Q: What is the target?

A: A protein from Polynucleobacter containing a HicB-like antitoxin domain. The site spans a helix face, neighbouring strands and a loop, with both hydrophobic and charged side chains.

Q: Here is the target sequence: MIQYPATLMRDGDYILVTFKDVPEAITFGETEKDALEKAVEALETALSFYVEANKDFPRPSIMTSGEKMVCVLETNIYSIRQAQNSS

And the starting design, an 82-residue minibinder: QLSKRYRLVSVKPIKGANGNTVIALTFEDDDDDDDDDDLIVAVVVISDSADLETFSKLLSKLSNDPAVKELVEEFEKFLEQQ

The two are predicted to dock like this:
Amino acid sequence: MIQYPATLMRDGDYILVTFKDVPEAITFGETEKDALEKAVEALETALSFYVEANKDFPRPSIMTSGEKMVCVLETNIYSIRQAQNSS
Amino acid sequence: QLSKRYRLVSVKPIKGANGNTVIALTFEDDDDDDDDDDLIVAVVVISDSADLETFSKLLSKLSNDPAVKELVEEFEKFLEQQ
Repeated sequence: MIQYPATLMRDGDYILVTFKDVPEAITFGETEKDALEKAVEALETALSFYVEANKDFPRPSIMTSGEKMVCVLETNIYSIRQAQNSS
Repeated sequence: QLSKRYRLVSVKPIKGANGNTVIALTFEDDDDDDDDDDLIVAVVVISDSADLETFSKLLSKLSNDPAVKELVEEFEKFLEQQ
């Protein structure tokens, strides 16, 4: 299990979720719950590209005020491999 | 912060673990120091068509960089396929 801090920013009707340690993972939702649920998938997918590139996962930063930790399972990350077989 | 020059190579929908559509955007780094392809990927989770429009607006707010405008145009092509 790996955890990364997520930054949530309201932009009108939607909440944008970004990860300071994994800039590739971007998502949004109408509610905080919806946005965070999508954040799990975005983070899993982004980290699967690190695996494909044979890169170390980014080191998780310390969560600051207003951020939330998002947990992902390494088994889920590795299961996305088939979606990356094209260039 | 994101003033790097990059070129959009592909836009690829991927089925996420929860059944959502995940959009993988692949970029090449145009700063060619060692003549290798440095791929940069942005990943966005889209659950419906309204999310596609919202993502397009967010991209246009992030930067006035020409690369961001190119990204928006490629994303709009993807929307036409949905």

How should I read the comparisons?

A: All structures and binding changes are computed predictions, not measurements. Mutations are always in the binder, and each variant is made from and compared with the current lead. That is initially the starting design, which has no reliable placement on the target, so its contacts are unknown.

Q: Take Ile14Leu in the first strand, with Phe55Met and Lys61Ser in the first helix. Which is predicted to bind more tightly, variant or lead?

A: Neither; they look equivalent. The variant also lacks a reliable pose, so it is set aside.

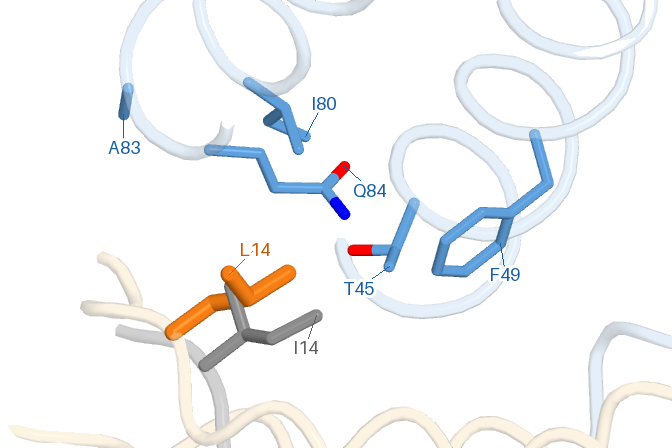
Ile14Leu near target Thr45, Phe49 and Gln84, with the old side chain gray, the new one orange and target residues blue. Dashes in these pictures mark polar contacts in a single prediction; the text follows the consensus of the predictions, so the two can differ.

Q: Would Asp51Met, in the first helix, make predicted binding worse or better?

A: Neither. Trading this charge for a flexible hydrophobic side chain leaves the placement uncertain.

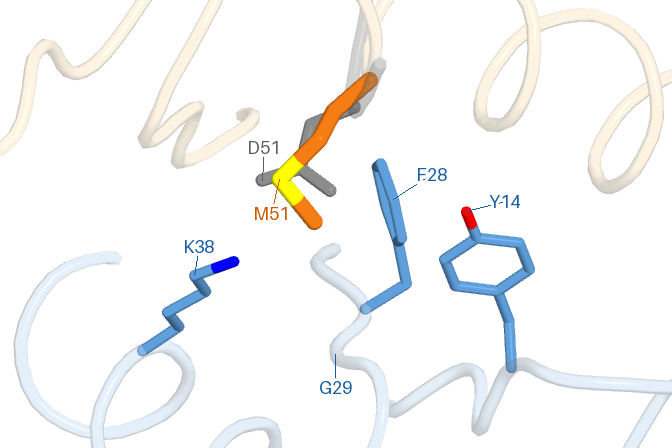
Asp51Met near target Tyr14, Phe28 and Lys38.

Q: Does Asp51Met with Val45Tyr in the third strand and Leu58Asn in the first helix raise, lower or preserve predicted binding?

A: It lowers it, and no pose emerges. Since Asp51Met alone is neutral, the bulky tyrosine or the loss of a hydrophobic leucine is the likelier cause.

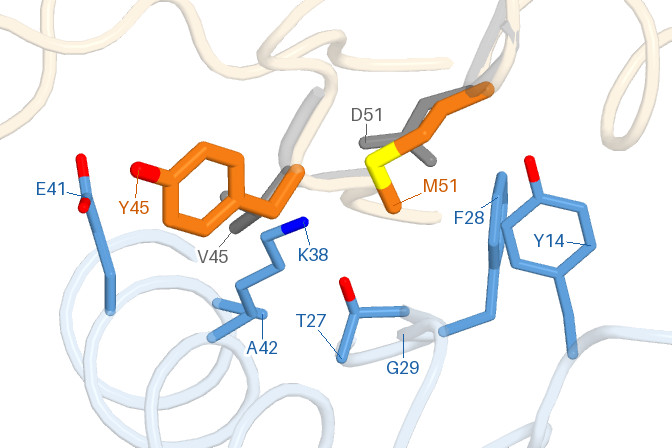
Val45Tyr and Asp51Met near target Thr27, Phe28 and Glu41.

Q: Are Lys12Arg in the first strand, Ser47Asp in a loop and Phe55Val likely to harm binding?

A: No, they are predicted to be neutral together, and the binder remains unplaced.

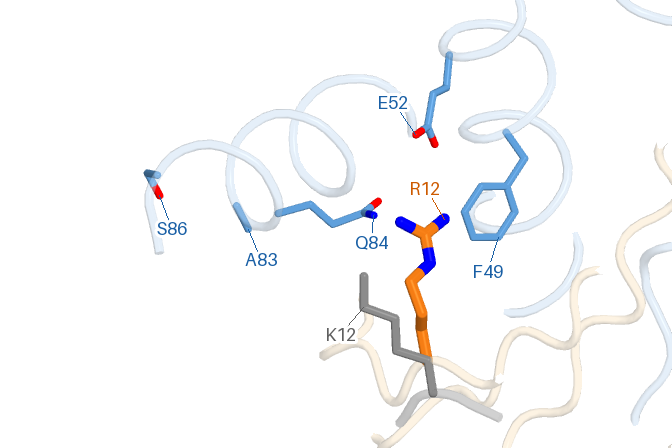
Lys12Arg near target Phe49, Glu52 and Gln84.

Q: Compare Leu58Ile with the current lead. Which should bind more tightly?

A: They are predicted to be about equal. Reshaping this hydrophobic side chain yields no dependable pose.

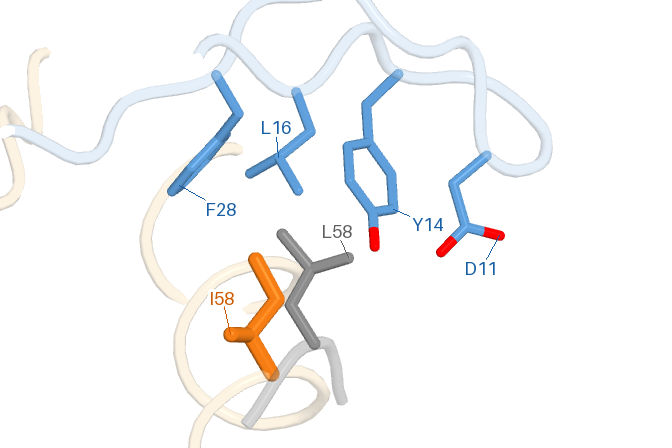
Leu58Ile near target Asp11, Tyr14 and Phe28.

Q: Would Val44Ile, in the third strand, be expected to help or hurt?

A: Neither. An extra carbon leaves the binder's position unresolved.

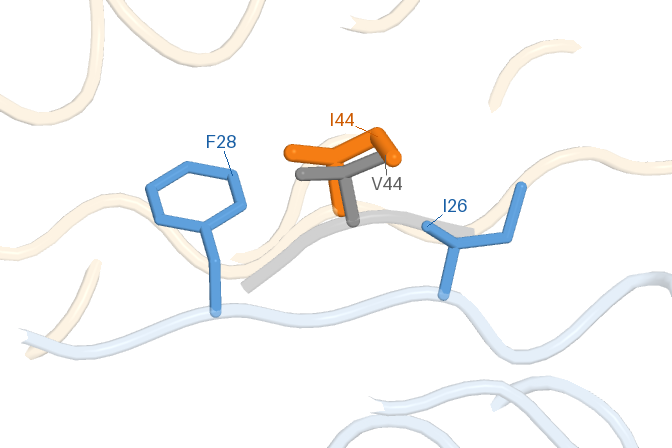
Val44Ile near target Ile26 and Phe28.

Q: What happens to predicted binding with Val22Leu in the second strand, Val41Asn in the third and Asp51Met?

A: It falls, again without a trustworthy pose. Asparagine suits strands less well than valine, which may contribute, but it is not tried alone.

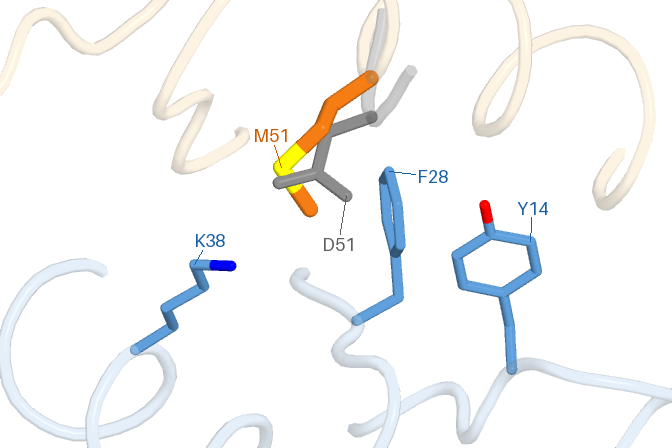
Asp51Met near target Tyr14, Phe28 and Lys38.

Q: Is Val44Thr likely to be harmful?

A: No, it is predicted to be beneficial, and it becomes the current lead. The binder now has a defined pose, with Thr44 lying against target Lys38 and hydrogen bonding to the backbone of Lys38 and Ala42. Threonine keeps valine's branched, strand-friendly shape and adds a hydroxyl. As isoleucine changes little here, that hydroxyl probably makes the difference.

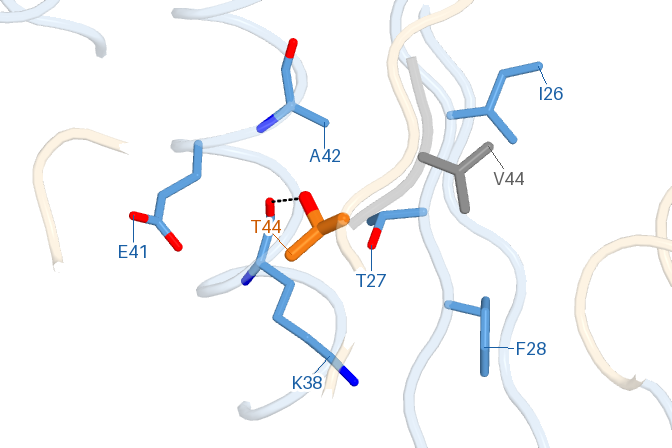
Val44Thr near target Ile26, Lys38 and Ala42.

Q: Consider Val43Thr, Thr44Gln and Leu62Phe. Val43 grazes target Ile26, Thr44 makes those backbone bonds, and helical Leu62 rests on target Met9 and Leu16. Which design is predicted to bind more tightly?

A: The current lead. The variant loses its defined pose, perhaps because the longer glutamine cannot reproduce threonine's bonds, though either other mutation could contribute.

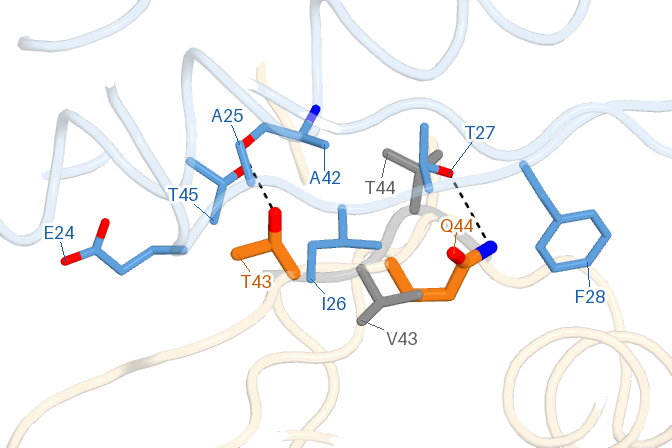
Thr44Gln and Val43Thr near target Glu24, Ile26 and Ala42.

Q: Would Ile14Leu, Ala42Met and Leu62His make predicted binding worse or better? Ile14 touches target Phe49 and Gln84. Binder Ala42, in the third strand, pairs its backbone with target Glu24 and Ile26 and contacts Thr45 and Ala46. Leu62 is as before.

A: Better, and this becomes the current lead. The pose shifts: Val43 takes over the backbone pairing, Met42 only brushes those partners, and Val41 reaches target Phe49. Leu14 lightly touches target Thr45 and Gln84, while binder Ala17 loses target Asn76 and Asn18 loses target Glu41. His62 keeps leucine's contacts and adds a hydrogen bond to target Asp11. That bond and the new strand alignment may explain the gain, but no mutation is isolated.

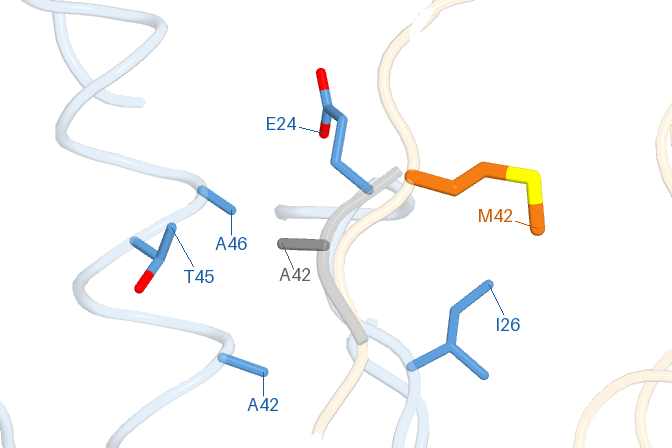
Ala42Met near target Glu24, Ile26 and Thr45.

Q: Do Ala17Ser, Asp51Pro and Phe55Pro raise, lower or preserve predicted binding? Ala17, in the first strand, bonds through its backbone to target Glu41. Asp51 contacts target Phe28, and Phe55 contacts Ile26 and Phe28.

A: They lower it sharply. Ser17 adds a hydrogen bond to target Glu44, and binder residues 18 and 19 engage Glu41. But Pro51 makes no lasting contact, Pro55 retains only Phe28, and Val43 leaves target Phe49. Proline lacks a backbone hydrogen bond donor, so disruption of the helix is plausible.

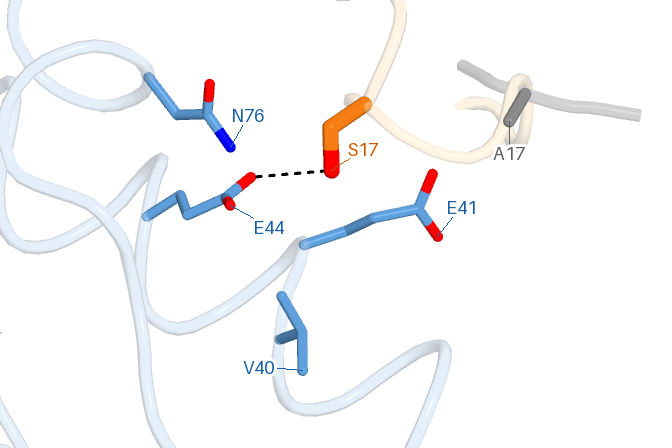
Ala17Ser near target Glu41 and Glu44, with the old binder laid onto the new pose.

Q: Are Leu14Phe, Asn20Ile and Phe55Tyr likely to be harmful? Leu14 grazes target Thr45 and Gln84, second-strand Asn20 grazes Lys38 and Glu41, and Phe55 sits on Ile26 and Phe28.

A: Yes, the predicted loss is large. Phe14 contacts target Phe49 and Gln84, Ile20 lies against Glu41, and Tyr55 keeps phenylalanine's partners. These contacts do not explain the drop, although a hydrophobic group beside a carboxylate could be costly.

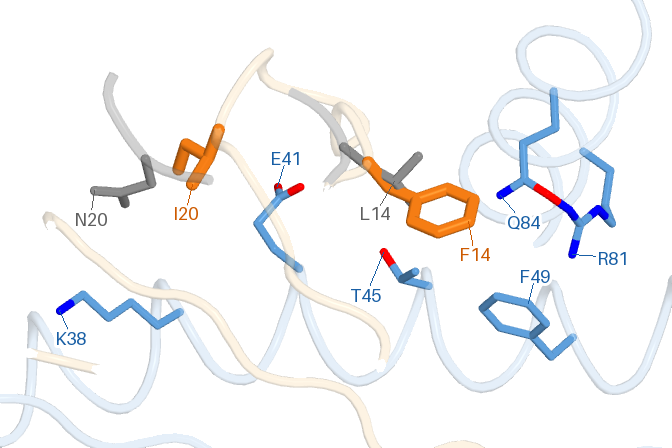
Leu14Phe and Asn20Ile near target Glu41, Phe49 and Gln84.

Q: Lys12 makes only glancing contact with target Gln84. Should Lys12Glu or the current lead bind more tightly?

A: Neither is predicted to have an edge, so the lead stays. Glu12 hydrogen bonds to Gln84, but the bond may merely replace one to water.

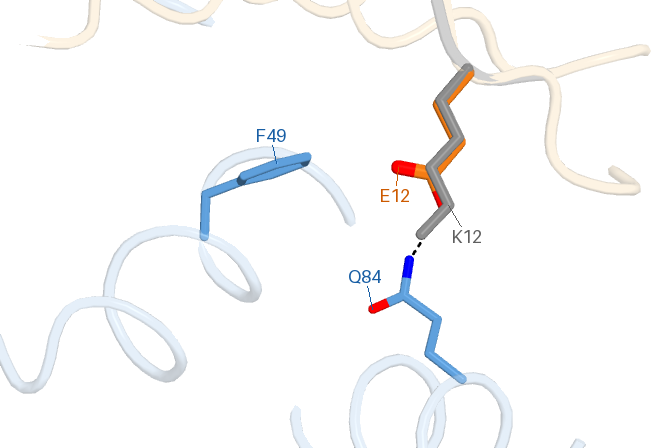
Lys12Glu near target Phe49 and Gln84.

Q: Would Val43Glu, Asp51Ile and Lys61Tyr make predicted binding worse or better? Besides its backbone pairing, Val43 nestles against target Ala42, Thr45, Ala46 and Phe49. Asp51 touches target Phe28, and Lys61 forms a salt bridge with Asp11.

A: Much worse, with no reliable pose left. Putting a charge in valine's largely nonpolar pocket and removing the salt bridge are both plausible causes.

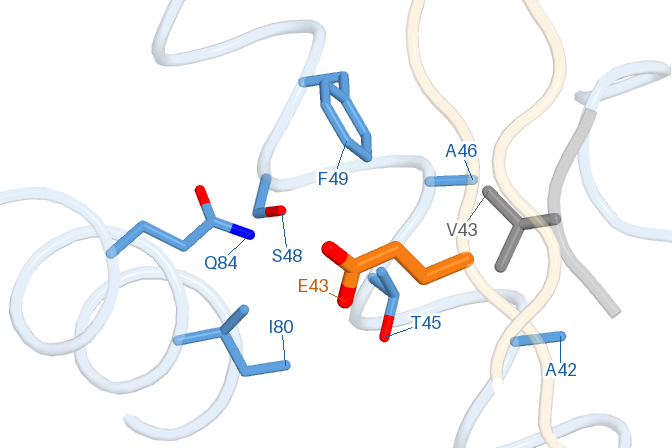
Val43Glu near target Ala42, Thr45, Ala46 and Phe49, with the variant laid onto the earlier pose.

Q: How do Asn18Ser, Thr44Ala and Lys61Arg affect predicted binding? Loop residue Asn18 has no lasting contact, Thr44 now bonds to the backbone of target Ile26, and Lys61 pairs with Asp11.

A: They lower it greatly. Ser18 hydrogen bonds to target Glu41 and Arg61 keeps the salt bridge, with small contact changes at binder Met42 and Val45. Ala44, however, only skims Ile26. Losing the hydroxyl is the leading suspect, given the earlier effect of Val44Thr alone.

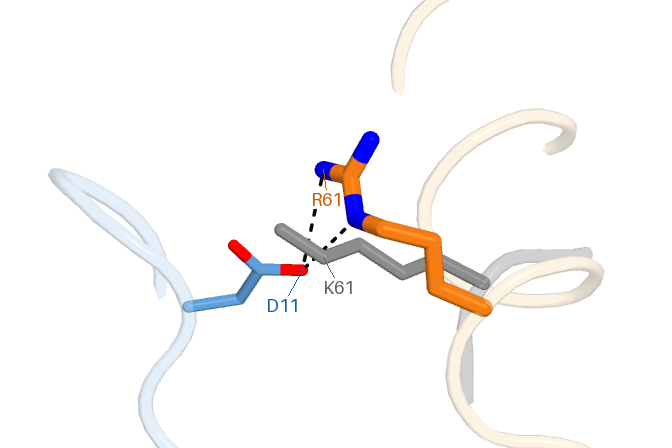
Lys61Arg near target Asp11.

Q: Are Gly16His, Val43Asn and Thr54Phe likely to harm binding? First-strand Gly16 brushes target Glu41, Val43 occupies its pocket, and helical Thr54 touches target Tyr14 and Phe28.

A: Yes, severely in the prediction, and the pose becomes uncertain. Asparagine probably suits the pocket poorly, though the two enlarged side chains could also crowd the interface.

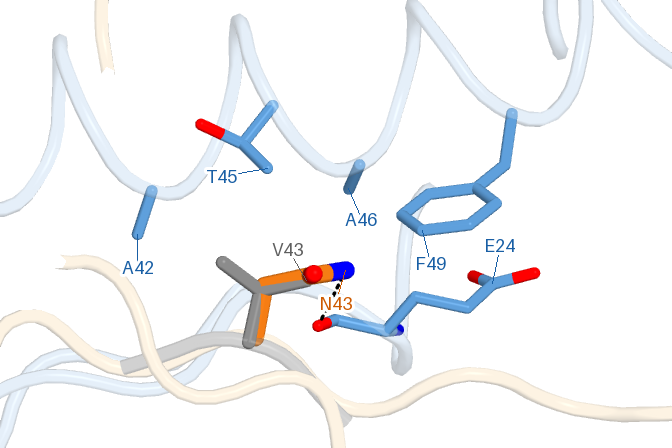
Val43Asn near target Ala42, Thr45, Ala46 and Phe49.

Q: Compare Val41Leu, Lys61Arg and His62Asn with the current lead. Val41 touches target Phe49, Lys61 pairs with Asp11, and His62 bonds to Asp11 while contacting Met9 and Leu16. Which is predicted to bind more tightly?

A: The variant, which becomes the current lead. Leu41 spans target Phe49 and Glu24, Arg61 maintains the salt bridge, and Asn62 holds Asp11 and Leu16 but releases Met9. Met42 settles onto target Ile26, while Val43 leaves Phe49. Leucine's longer reach and a better polar fit around Asp11 may both help, but their shares are unknown.

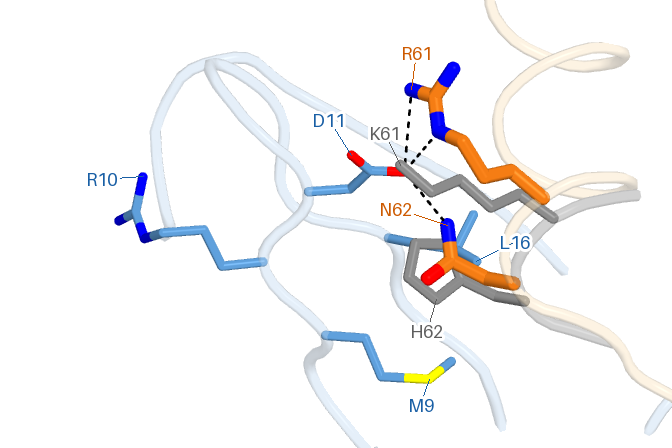
His62Asn and Lys61Arg near target Met9, Asp11 and Leu16.

Q: Would Asn18Ser, Asn20Gly and Asn62His make predicted binding worse or better? Asn18 has no stable partner, Asn20 now hydrogen bonds to target Glu41, and Asn62 contacts Asp11 and Leu16.

A: Worse. Ser18 bonds to Glu41 and His62 regains target Met9, but Gly20 loses contact. Glycine may also loosen the second strand.

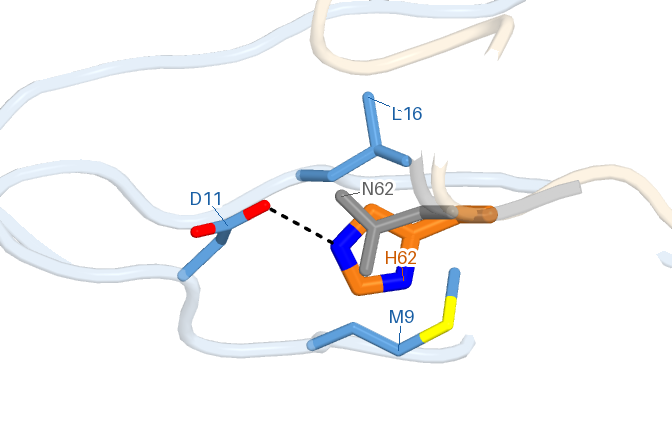
Asn62His near target Met9, Asp11 and Leu16.

Q: Do Asn18Ser and Asn20Gly with Val68Arg raise, lower or preserve predicted binding? Val68, in the second helix, has no regular contact with the target.

A: They lower it. Ser18 again engages Glu41 while Gly20 does not; Arg68 reaches target Ile26, and Leu14 loses Gln84. Both variants sharing the mutations at 18 and 20 decline, suggesting that Ser18 cannot substitute for Asn20.

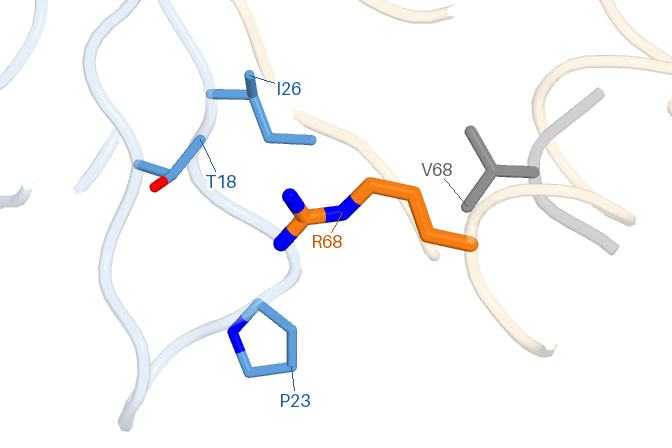
Val68Arg near target Thr18, Pro23 and Ile26.

Q: Which design is best overall?

A: The one carrying Ile14Leu, Val41Leu, Ala42Met, Val44Thr, Lys61Arg and Leu62Asn. It has a confidently modelled interface and is predicted to bind far better than the start.

Its sequence is: QLSKRYRLVSVKPLKGANGNTVIALTFEDDDDDDDDDDLILMVTVISDSADLETFSKLLSRNSNDPAVKELVEEFEKFLEQQ

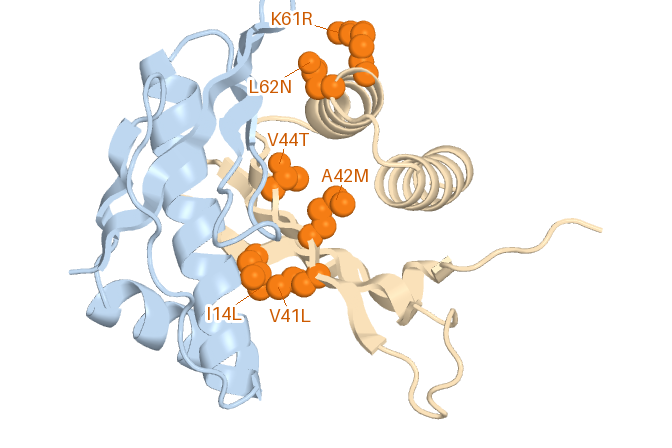
The final complex, with the target pale blue, the binder pale orange and side chains that differ from the start as orange spheres.

Q: What does this target want from a binder?

A: The predictions favor a strand whose backbone pairs with target Glu24 and Ile26. Binder position 43 makes that pairing and seems to need a compact hydrophobic side chain against target Ala42, Thr45 and Ala46. Threonine at 44, bonding to the target backbone, is the best-supported choice because it helps on its own. Hydrophobic Leu41, Met42 and Val45 complete the strand's contacts.

Alongside, they favor an intact helix, with binder Thr54, Phe55, Leu58 and Leu59 covering the patch of target Tyr14, Ile26 and Phe28. Acidic target residues get polar partners: a positive charge at 61 and a hydrogen bond donor at 62 for Asp11, and Asn20 for Glu41.

The modelled losses argue against polar or charged residues at 43, alanine or glutamine at 44, glycine or isoleucine at 20, and prolines in the helix, though all are seen only in combinations. An added contact alone is no assurance of better predicted binding.